The target is an alpha/beta fold hydrolase from Alteromonadales.

Target sequence: MSALGFKTPKLILLPGLDGTGKLFEPLVQHLPAHIDYEIYPLNQFSDAKQVDVANEIAERLGNQEVILFAESYSGRIAYALAQNSNLKIKHIIFAASFLQRPSPLSRYAYLTPLTLIKKNIIPVKLLNWALFGNQDHDSILTTLFMSTLKGVSNTTLRQRLKNIAQLNGPKQVISVPCTYIQATNDKLVPQHAIYLFQSLCKQLNIEKIEGGHFIAQSSPRKVAEIINKQIA

Starting nanobody, numbered sequentially along the chain: QVKLQESGGGLVQPGESLTLSCAVSVRLTRNTIVGWYRQAPGKQREMVASIDGDGNTKYLDSVKGRFTVSRDNTKNTVKLQMNSLKPEDTAIYYCNAGFRTVTRRSAYWGQGTQVTVSS

The two are predicted to dock like this:
């Protein structure tokens, strides 16, 4: 038997709104050693709509066999990649994600005073509730989130919020097998966001995890187990 | 290119011990995670033990207390001490190393070494 018999698809990690990939740190620490992965920070691509970013990513992927892990904002990027028949995408895992504006309030989210939010004015308990749903997560994750957010320009964040505000539901099916990780206490993306995935995905596995929007950060072991199940 | 070479396998009787060694062709750093995997005939590959760059270890439940993984970054080697061997430990054992940069981790495999525990 040769070592070549252990080849598995490469895991591509597509970050959420912050675009940096730094929020994947808890998750990657729990990925088994054999998993070959790469984080694609969004700042390596134009600050364009998700479909344009997907076109740039497609060229970088080439003929590699990959599994996509798309967190939140990157769900629409992964959707666009799934429509490209030249790519070898074996599976797509969507984590707390959406394919259209997730709520009526997101239409106006780009107006948020980002400078004021970055000044740590929000009480810690309210921030934990908004990010993680329940109150019992330690301050390390909140600190990681805030330090990550402060490292991204307000111009970039506002543009991505505008991109979300402009998302209309797509109509083409997703033929690639998919998994949706639904965070049951998500305060940012409503539970009904999964309905469009159910209607568009020909094969959809649903994994529910108790926790808030940043489910890969607060439950990294469970998310890593879901990923490992698909890499075989 | 990264090469991993296992050694130390063989035929032993139940209750005996073996030490597997994995020589790695490049420097082991804090960003290297090394795992030992095994595959018995007709079974799926399973992780047996791992050790990260900080020295944190993880073990398969069935080998806890009997197997110990360690690493020597100065010699670029990783070892698996296997004590109290049982017939169900019979398998090909593979060394695996993941090398992390800021945005990626690339995993490499050795060719394997046979461990046989007679029944």
């Amino acid at each position: 038997m040769s070592a070549l018999g252990f080849k598995t698809p490469k895991l591509i990690l597509l970050p959420g709104l912050d675009g940096t990939g730094k929020l994947f740190e808890p998750l990657v620490q729990h990925l088994p050693a054999h998993i070959d992965y790469e984080i694609y920070p969004l700042n390596q691509f134009s600050d364009a709509k998700q479909v344009d970013v997907a076109n740039e990513i497609a060229e970088r992927l080439g003929n590699q066999e990959v599994i996509l892990f798309a967190e939140s904002y990157s769900g629409r990027i992964a959707y666009a990649l799934a429509q490209n028949s030249n790519l070898k995408i074996k599976h797509i895992i969507f984590a707390a994600s959406f394919l259209q504006r997730p709520s009526p309030l997101s239409r106006y989210a780009y107006l948020t005073p980002l400078t004021l939010i970055k000044k740590n004015i929000i009480p810690v308990k309210l921030l934990n509730w908004a990010l993680f749903g329940n109150q019992d997560h330690d301050s390390i994750l909140t600190t990681l989130f805030m330090s990550t957010l402060k490292g991204v320009s307000n111009t970039t964040l506002r543009q991505r919020l505008k991109n979300i505000a402009q998302l209309n539901g797509p109509k083409q099916v997703i033929s690639v097998p998919c998994t949706y990780i639904q965070a049951t206490n998500d305060k940012l993306v409503p539970q009904h966001a999964i309905y469009l995935f159910q209607s568009l995905c020909k094969q959809l596995n649903i994994e529910k995890i108790e926790g808030g929007h940043f489910i890969a950060q607060s439950s990294p072991r469970k998310v890593a187990e879901i990923i490992n199940k698909q890499i075989a | 290119q990264v090469k991993l070479q296992e050694s130390g396998g063989g035929l032993v009787q139940p209750g005996e011990s073996l030490t597997l060694s994995c020589a790695v062709s490049v420097r082991l750093t804090r960003n290297t995670i090394v795992g030992w995997y095994r595959q018995a005939p007709g079974k799926q590959r399973e992780m047996v033990a791992s050790i990260d760059g900080d020295g944190n270890t993880k073990y398969l439940d069935s080998v806890k207390g009997r197997f110990t993984v360690s690493r020597d970054n100065t010699k670029n080697t990783v070892k698996l001490q296997m004590n109290s061997l049982k017939p169900e430990d019979t398998a090909i054992y593979y060394c695996n190393a993941g090398f992390r940069t800021v945005t990626r981790r690339s995993a490499y495999w050795g060719q394997g070494t046979q461990v046989t525990v007679s029944s």

All structures and binding outcomes described here were computed, and none was measured.

## Trial 1: I33Y + R100L

The binder's Ile33, in CDR1, rested against target Ala33, while its Arg100, in CDR3, formed a salt bridge with target Glu25 and a hydrogen bond with target Tyr37. With both replaced, predicted affinity was far lower, and the starting design was kept. No reliable binding pose emerged. Leucine cannot make arginine's polar bonds, and tyrosine may have been too bulky, but either mutation could have been responsible.

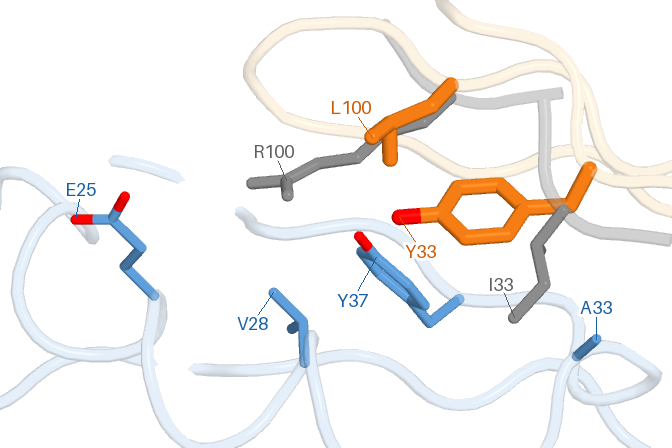
R100L and I33Y near target Glu25, Ala33 and Tyr37, with old side chains gray, new ones orange and target residues blue. Throughout, dashed lines are the polar contacts of just the one model drawn; a bond that most other predictions lack is treated as absent in the text.

## Trial 2: A107V

Ala107, in the binder's CDR3, lay against target His34. The valine variant was expected to be a stronger binder and became the best design so far. Val107 kept that contact, reached target Asp36 and hydrogen-bonded to it through the backbone. Filling more space along this target loop probably outweighed the loss of binder Asn96's hydrogen bond and packing with His34.

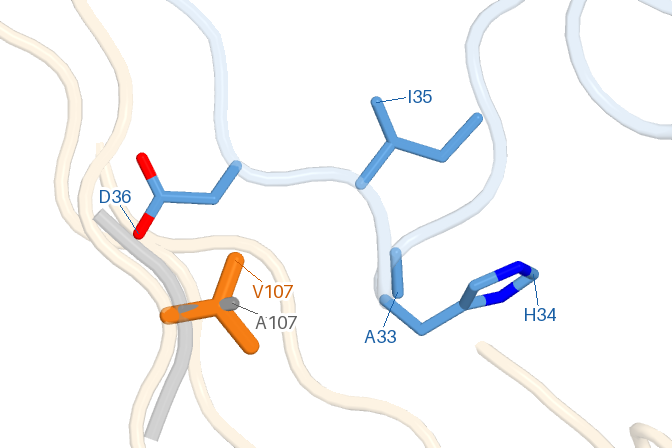
A107V beside target Ala33, His34, Ile35 and Asp36.

## Trial 3: R100K + R104Y

Binder Arg100 bonded to target Glu25 and Tyr37, and Arg104, also in CDR3, leaned on target Glu38. Predicted affinity fell far below that of the best design so far, and the pair was dropped. The complex could not be modelled with confidence. Lysine preserved the charge at 100 with less reach, while tyrosine removed a positive charge beside a glutamate; their effects could not be separated.

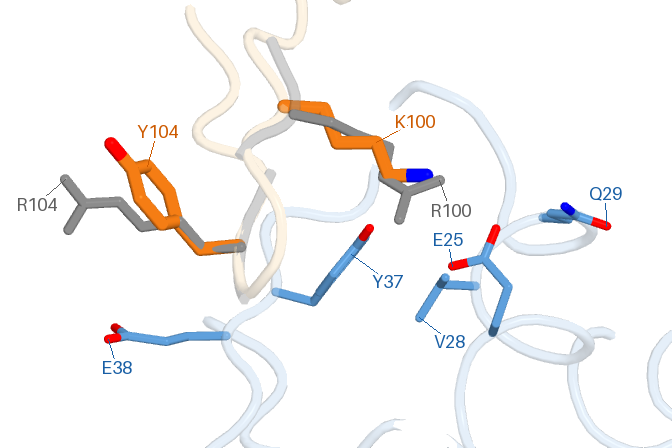
R100K and R104Y with target Glu25, Tyr37 and Glu38.

## Trial 4: R104V

This mutation changed only binder Arg104, the neighbor of target Glu38. The result was expected to be a much weaker binder, with no dependable pose, so arginine stayed. A long, positive side chain probably suited the acidic Glu38 in a way that short, nonpolar valine could not. Losing Arg104 might therefore have been enough to explain trial 3.

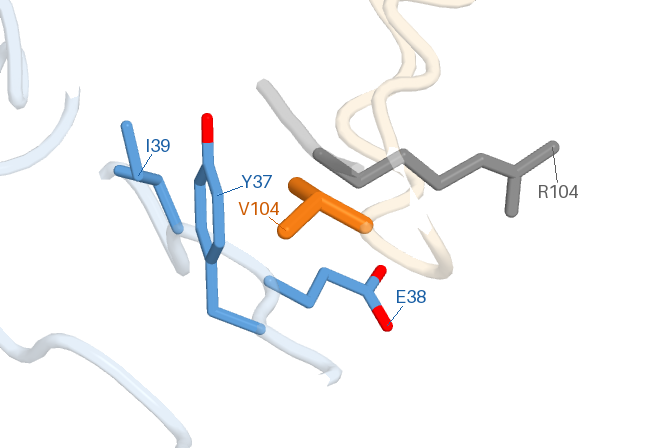
R104V next to target Tyr37, Glu38 and Ile39.

## Trial 5: R105M + S106F

In CDR3, binder Arg105 hydrogen-bonded to the backbone of target Leu31, Pro32 and Ile35, and met target Tyr37 through both packing and a backbone-to-backbone bond. Binder Ser106 only grazed target Asp36. Predicted affinity was lower, and neither mutation was kept.

Met105 retained the Tyr37 contacts and touched target Ala33 but lost the bonds to the loop, while Phe106 found no steady partner. Binder Arg100 traded its usual partners for target Gln29, and binder Tyr37 lost its bond to the target's His34 backbone. New packing by binder Tyr94 on target Leu4 and binder Asn96 on target Ala33 apparently did not offset the missing polar bonds.

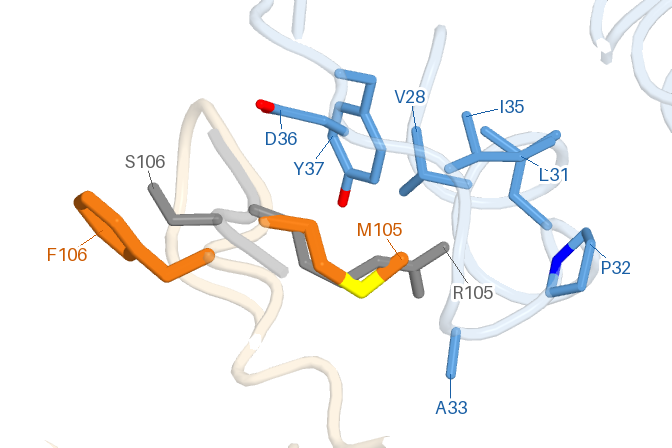
R105M and S106F with target Leu31, Pro32, Ile35, Asp36 and Tyr37.

## Trial 6: L28I + T103Y

Leu28, in the binder's CDR1, had no stable contact with the target. Thr103, in CDR3, paired backbone to backbone with target Ile39 and touched target Pro41. Together the mutations gave higher predicted affinity, and both were carried forward. Tyr103 preserved those contacts and added packing against Ile39, while Ile28 remained unengaged. An aromatic ring covering this nonpolar patch was the likelier cause, although it was not tested alone.

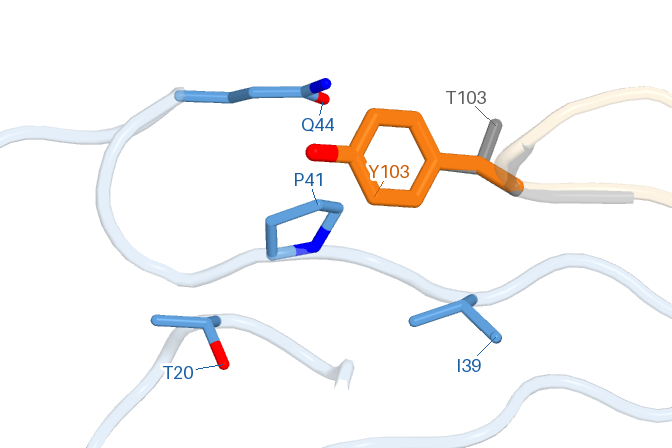
T103Y near target Thr20, Ile39, Pro41 and Gln44.

## Trial 7: Y103R + R105K

Binder Tyr103 covered target Ile39 and Pro41, and binder Arg105 held the backbone of target Leu31, Pro32 and Ile35. This variant was expected to be a weaker binder than the best design so far and was set aside. Arg103 kept the backbone pairing and the Pro41 contact but no longer packed against Ile39. Lys105 bonded to target Pro32, Ala33 and Ile35, missing Leu31. Either reduced nonpolar coverage or lysine's different bonding geometry could have accounted for the decline.

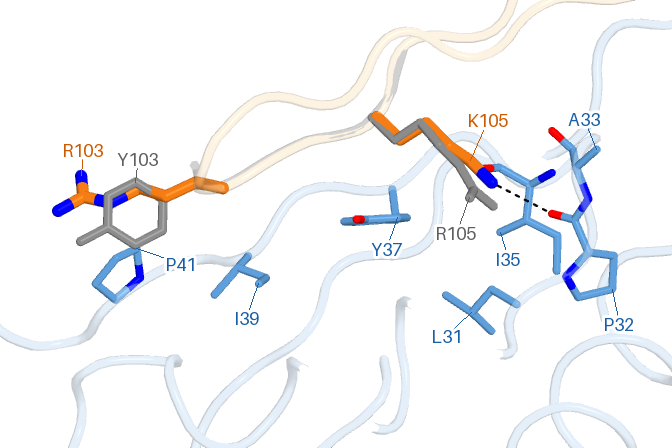
R105K and Y103R with target Leu31, Pro32, Ala33, Ile35, Ile39 and Pro41.

## Trial 8: N96L + R105L

Binder Asn96, at the base of CDR3, only brushed target Ala33 and His34, whereas binder Arg105 was bonded into the same target loop. The double leucine variant had much lower predicted affinity and was discarded. Leu96 settled against Ala33 and His34. Leu105 kept the contacts with target Tyr37 but had no side-chain donor for the loop's carbonyls, and binder Arg100 lost its salt bridge to target Glu25. As in trial 5, added packing seemed a poor exchange for polar bonds.

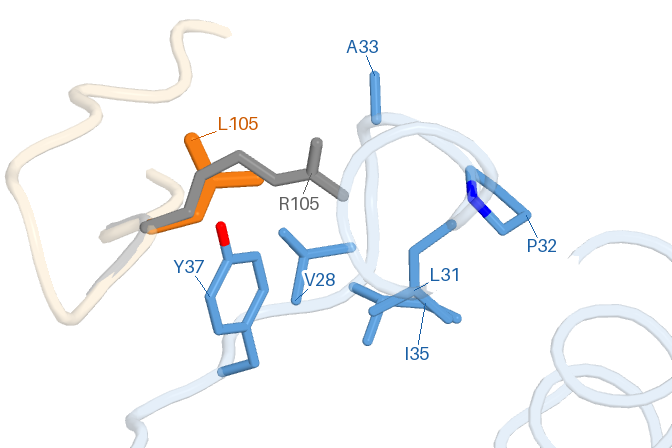
R105L beside target Leu31, Pro32, Ala33, Ile35 and Tyr37.

## Trial 9: N96G + V107I

Binder Asn96 lightly touched target Ala33 and His34; binder Val107 sat against target His34 and Asp36, with a backbone bond to the latter. A far weaker binder was expected from this pair, which was not retained. Gly96 made no lasting contact. Ile107 added target Ile35 to its packing but lost the Asp36 bond, and binder Arg105 gained contact with target Ala33. Glycine may have loosened the base of CDR3, or isoleucine may have displaced its backbone.

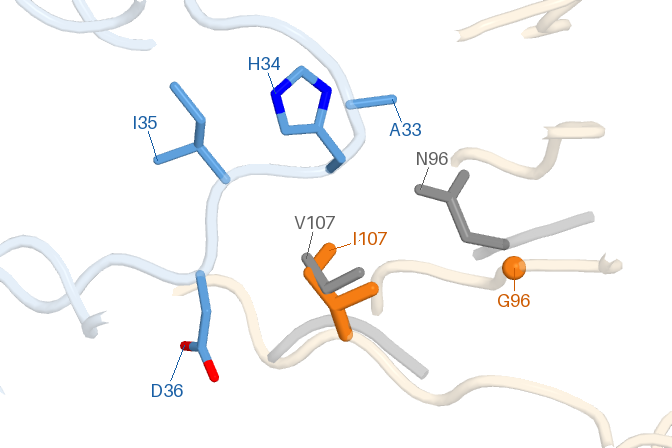
V107I and N96G with target Ala33, His34, Ile35 and Asp36.

## Trial 10: R104Y + V107D

In the best design so far, binder Arg104 formed a salt bridge with target Glu38 as well as lying against it, and binder Val107 contacted target His34 and Asp36. Predicted affinity dropped sharply, no trustworthy pose was found, and both mutations were rejected. Aspartate might have repelled Asp36, but the removal of Arg104 was a sufficient possible cause.

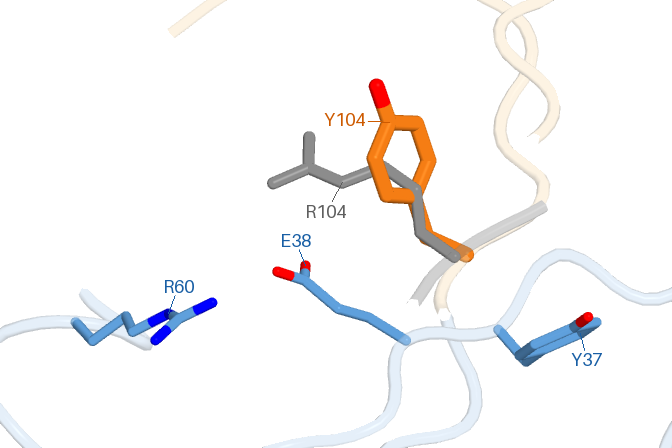
R104Y near target Tyr37, Glu38 and Arg60.

## Trial 11: Y103F + R105H

Binder Tyr103 lay over target Ile39 and Pro41, while binder Arg105 bonded to target Leu31, Pro32 and Ile35. Predicted affinity was lower after these changes, leaving the best design so far in place. Phe103 reproduced tyrosine's contacts. His105 still met target Tyr37, but its bonding to the loop was limited to the target's Ala33 backbone, and binder Arg100 lost its salt bridge to target Glu25. This pointed toward the shorter histidine, without ruling out a role for tyrosine's hydroxyl.

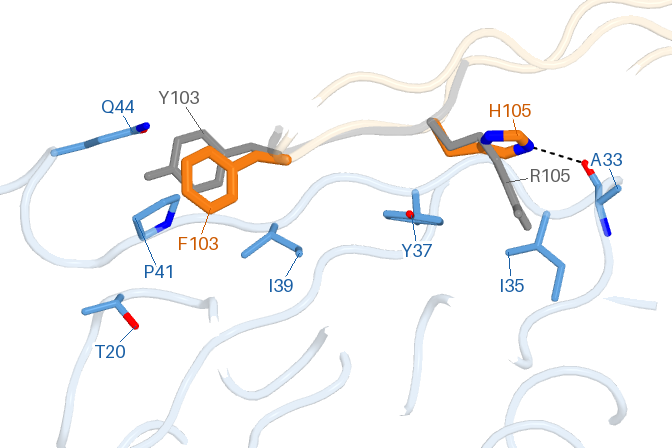
R105H and Y103F with target Ala33, Ile35, Tyr37, Ile39 and Pro41.

## Trial 12: V107P

Binder Val107 touched target His34 and Asp36 and used its backbone to bond with Asp36. Proline was expected to make a weaker binder, so valine remained. Pro107 packed against target His34, Ile35 and Asp36, but the backbone bond disappeared, as did binder Arg105's bond to Ile35. A new salt bridge from binder Arg104 to target Asp36 did not rescue it. Proline lacks a backbone NH and restricts the chain, which probably disturbed this hydrogen bonding.

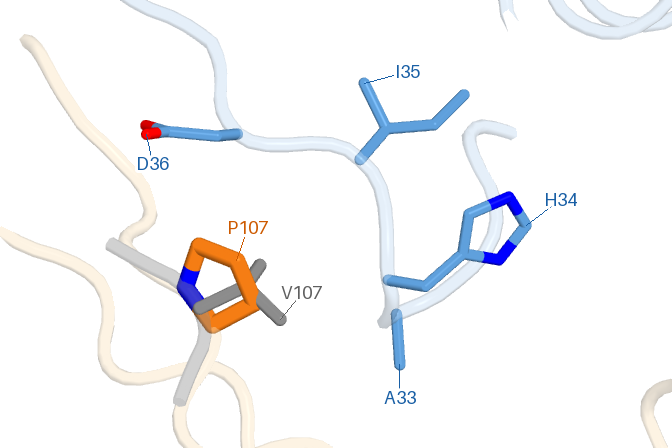
V107P beside target Ala33, His34, Ile35 and Asp36.

## Trial 13: G35L + R100Y

Gly35, in the binder's CDR1, had only marginal contact with target Ala33; binder Arg100 engaged target Glu25 and Tyr37. Predicted affinity was far lower, and the pair was abandoned. Tyr100 lost both bonds and merely skimmed target Tyr37. Leu35 and binder Arg105 now pressed against target Ala33, while binder Ile33 lost that contact and the binder's framework Tyr37 lost its hydrogen bonds to target His34. Crowding at 35 and the missing charge at 100 could both have contributed.

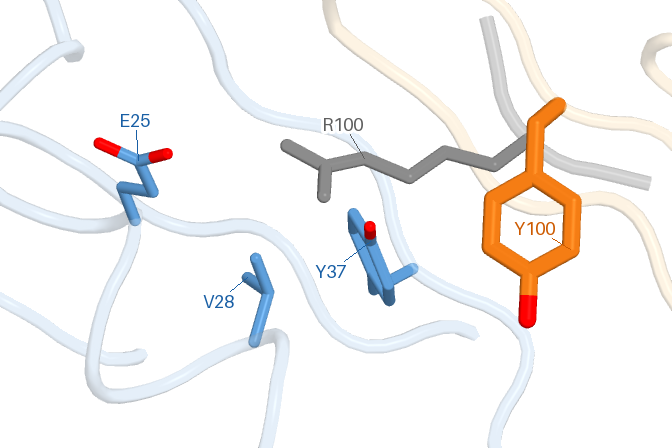
R100Y with target Glu25, Val28 and Tyr37.

## Trial 14: T29S + V34N

Both positions lay in the binder's CDR1, where Thr29 made no consistent target contact and Val34 scarcely reached target Ala33. The variant was expected to be a stronger binder and became the best design so far. Ser29 and Asn34 were no more engaged than the residues they replaced, so the contacts did not explain the gain, and neither mutation could be credited alone.

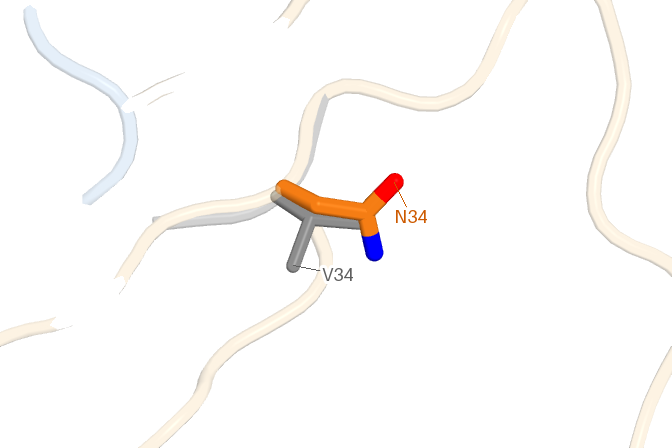
V34N in the binder, with no target residue close enough to be drawn.

## Trial 15: G35M

Binder Gly35, just within reach of target Ala33, was changed on its own. Methionine gave much lower predicted affinity and was not adopted. Met35 contacted target Ala33 and His34, and binder Arg105 gained packing and a hydrogen bond with Ala33. However, binder Tyr37 lost its bond to the target's His34 backbone, as it had in trial 13. A bulky side chain here probably took up room that the target loop needed to seat against the framework.

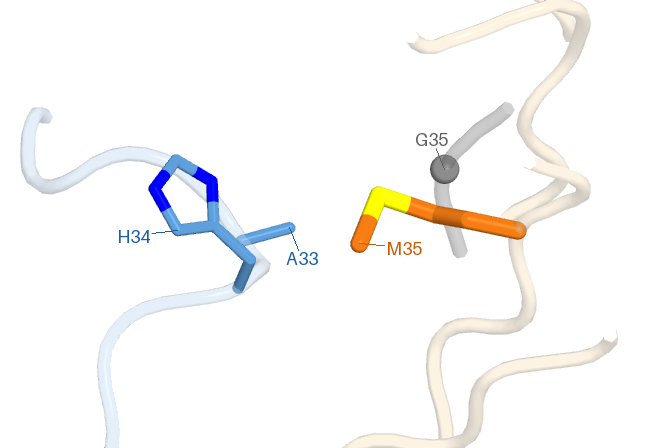
G35M next to target Ala33 and His34.

## Trial 16: G98A + R104Y

Gly98, in the binder's CDR3, had no steady target partner. Binder Arg104 was salt-bridged to target Glu38 but also sat near the like charge of target Lys10. The mutant was expected to be a far weaker binder and was not kept. As with every replacement of Arg104, no convincing pose was obtained. Any relief from Lys10 was probably outweighed by losing the Glu38 pairing, though Ala98's effect remained unknown.

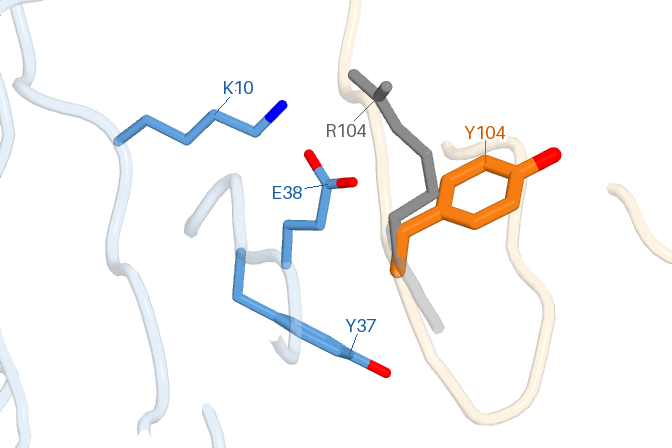
R104Y with target Lys10, Tyr37 and Glu38.

## The final design and what the target favored

The best design overall came from trial 14 and carried L28I + T29S + V34N + T103Y + A107V. Its predicted affinity was far higher than that of the starting design, and its interface was modelled with confidence.

Final sequence: QVKLQESGGGLVQPGESLTLSCAVSVRISRNTINGWYRQAPGKQREMVASIDGDGNTKYLDSVKGRFTVSRDNTKNTVKLQMNSLKPEDTAIYYCNAGFRTVYRRSVYWGQGTQVTVSS

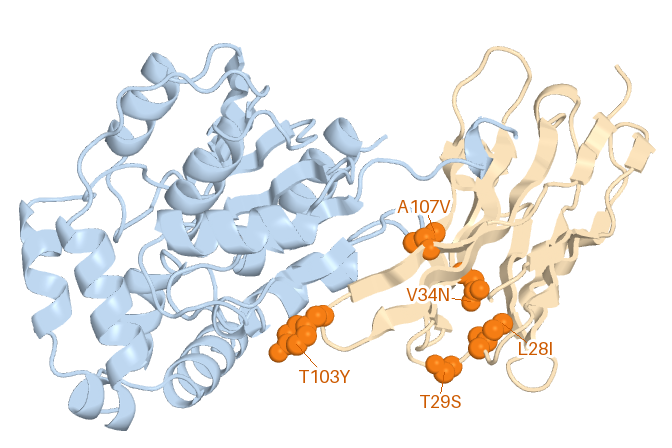
The final complex, with the target pale blue, the binder pale orange and side chains that differ from the start shown as orange spheres.

The predictions favored a CDR3 running along the target's Tyr37 to Ile39 strand, held by backbone bonds from binder positions 103 and 105. They favored arginine at 104 for target Glu38, at 100 for target Glu25 and Tyr37, and at 105 for the backbone of target Leu31, Pro32 and Ile35. The evidence was clearest for 104, since the other two were changed only in pairs.

The preferred packing came from an aromatic ring at binder 103 over target Ile39 and Pro41, and valine at 107 against target His34 and Asp36, although the final model no longer showed valine's backbone bond. Binder Tyr37 and Trp109 also held target His34, while binder Ile33 met target Ala33 and binder Tyr94 met target Leu4. Glycine at binder 35 appeared to leave room for the target's His34 loop.

The predictions argued against replacing the three arginines, putting bulk at 35 or proline at 107, and gaining nonpolar contact at the cost of established hydrogen bonds.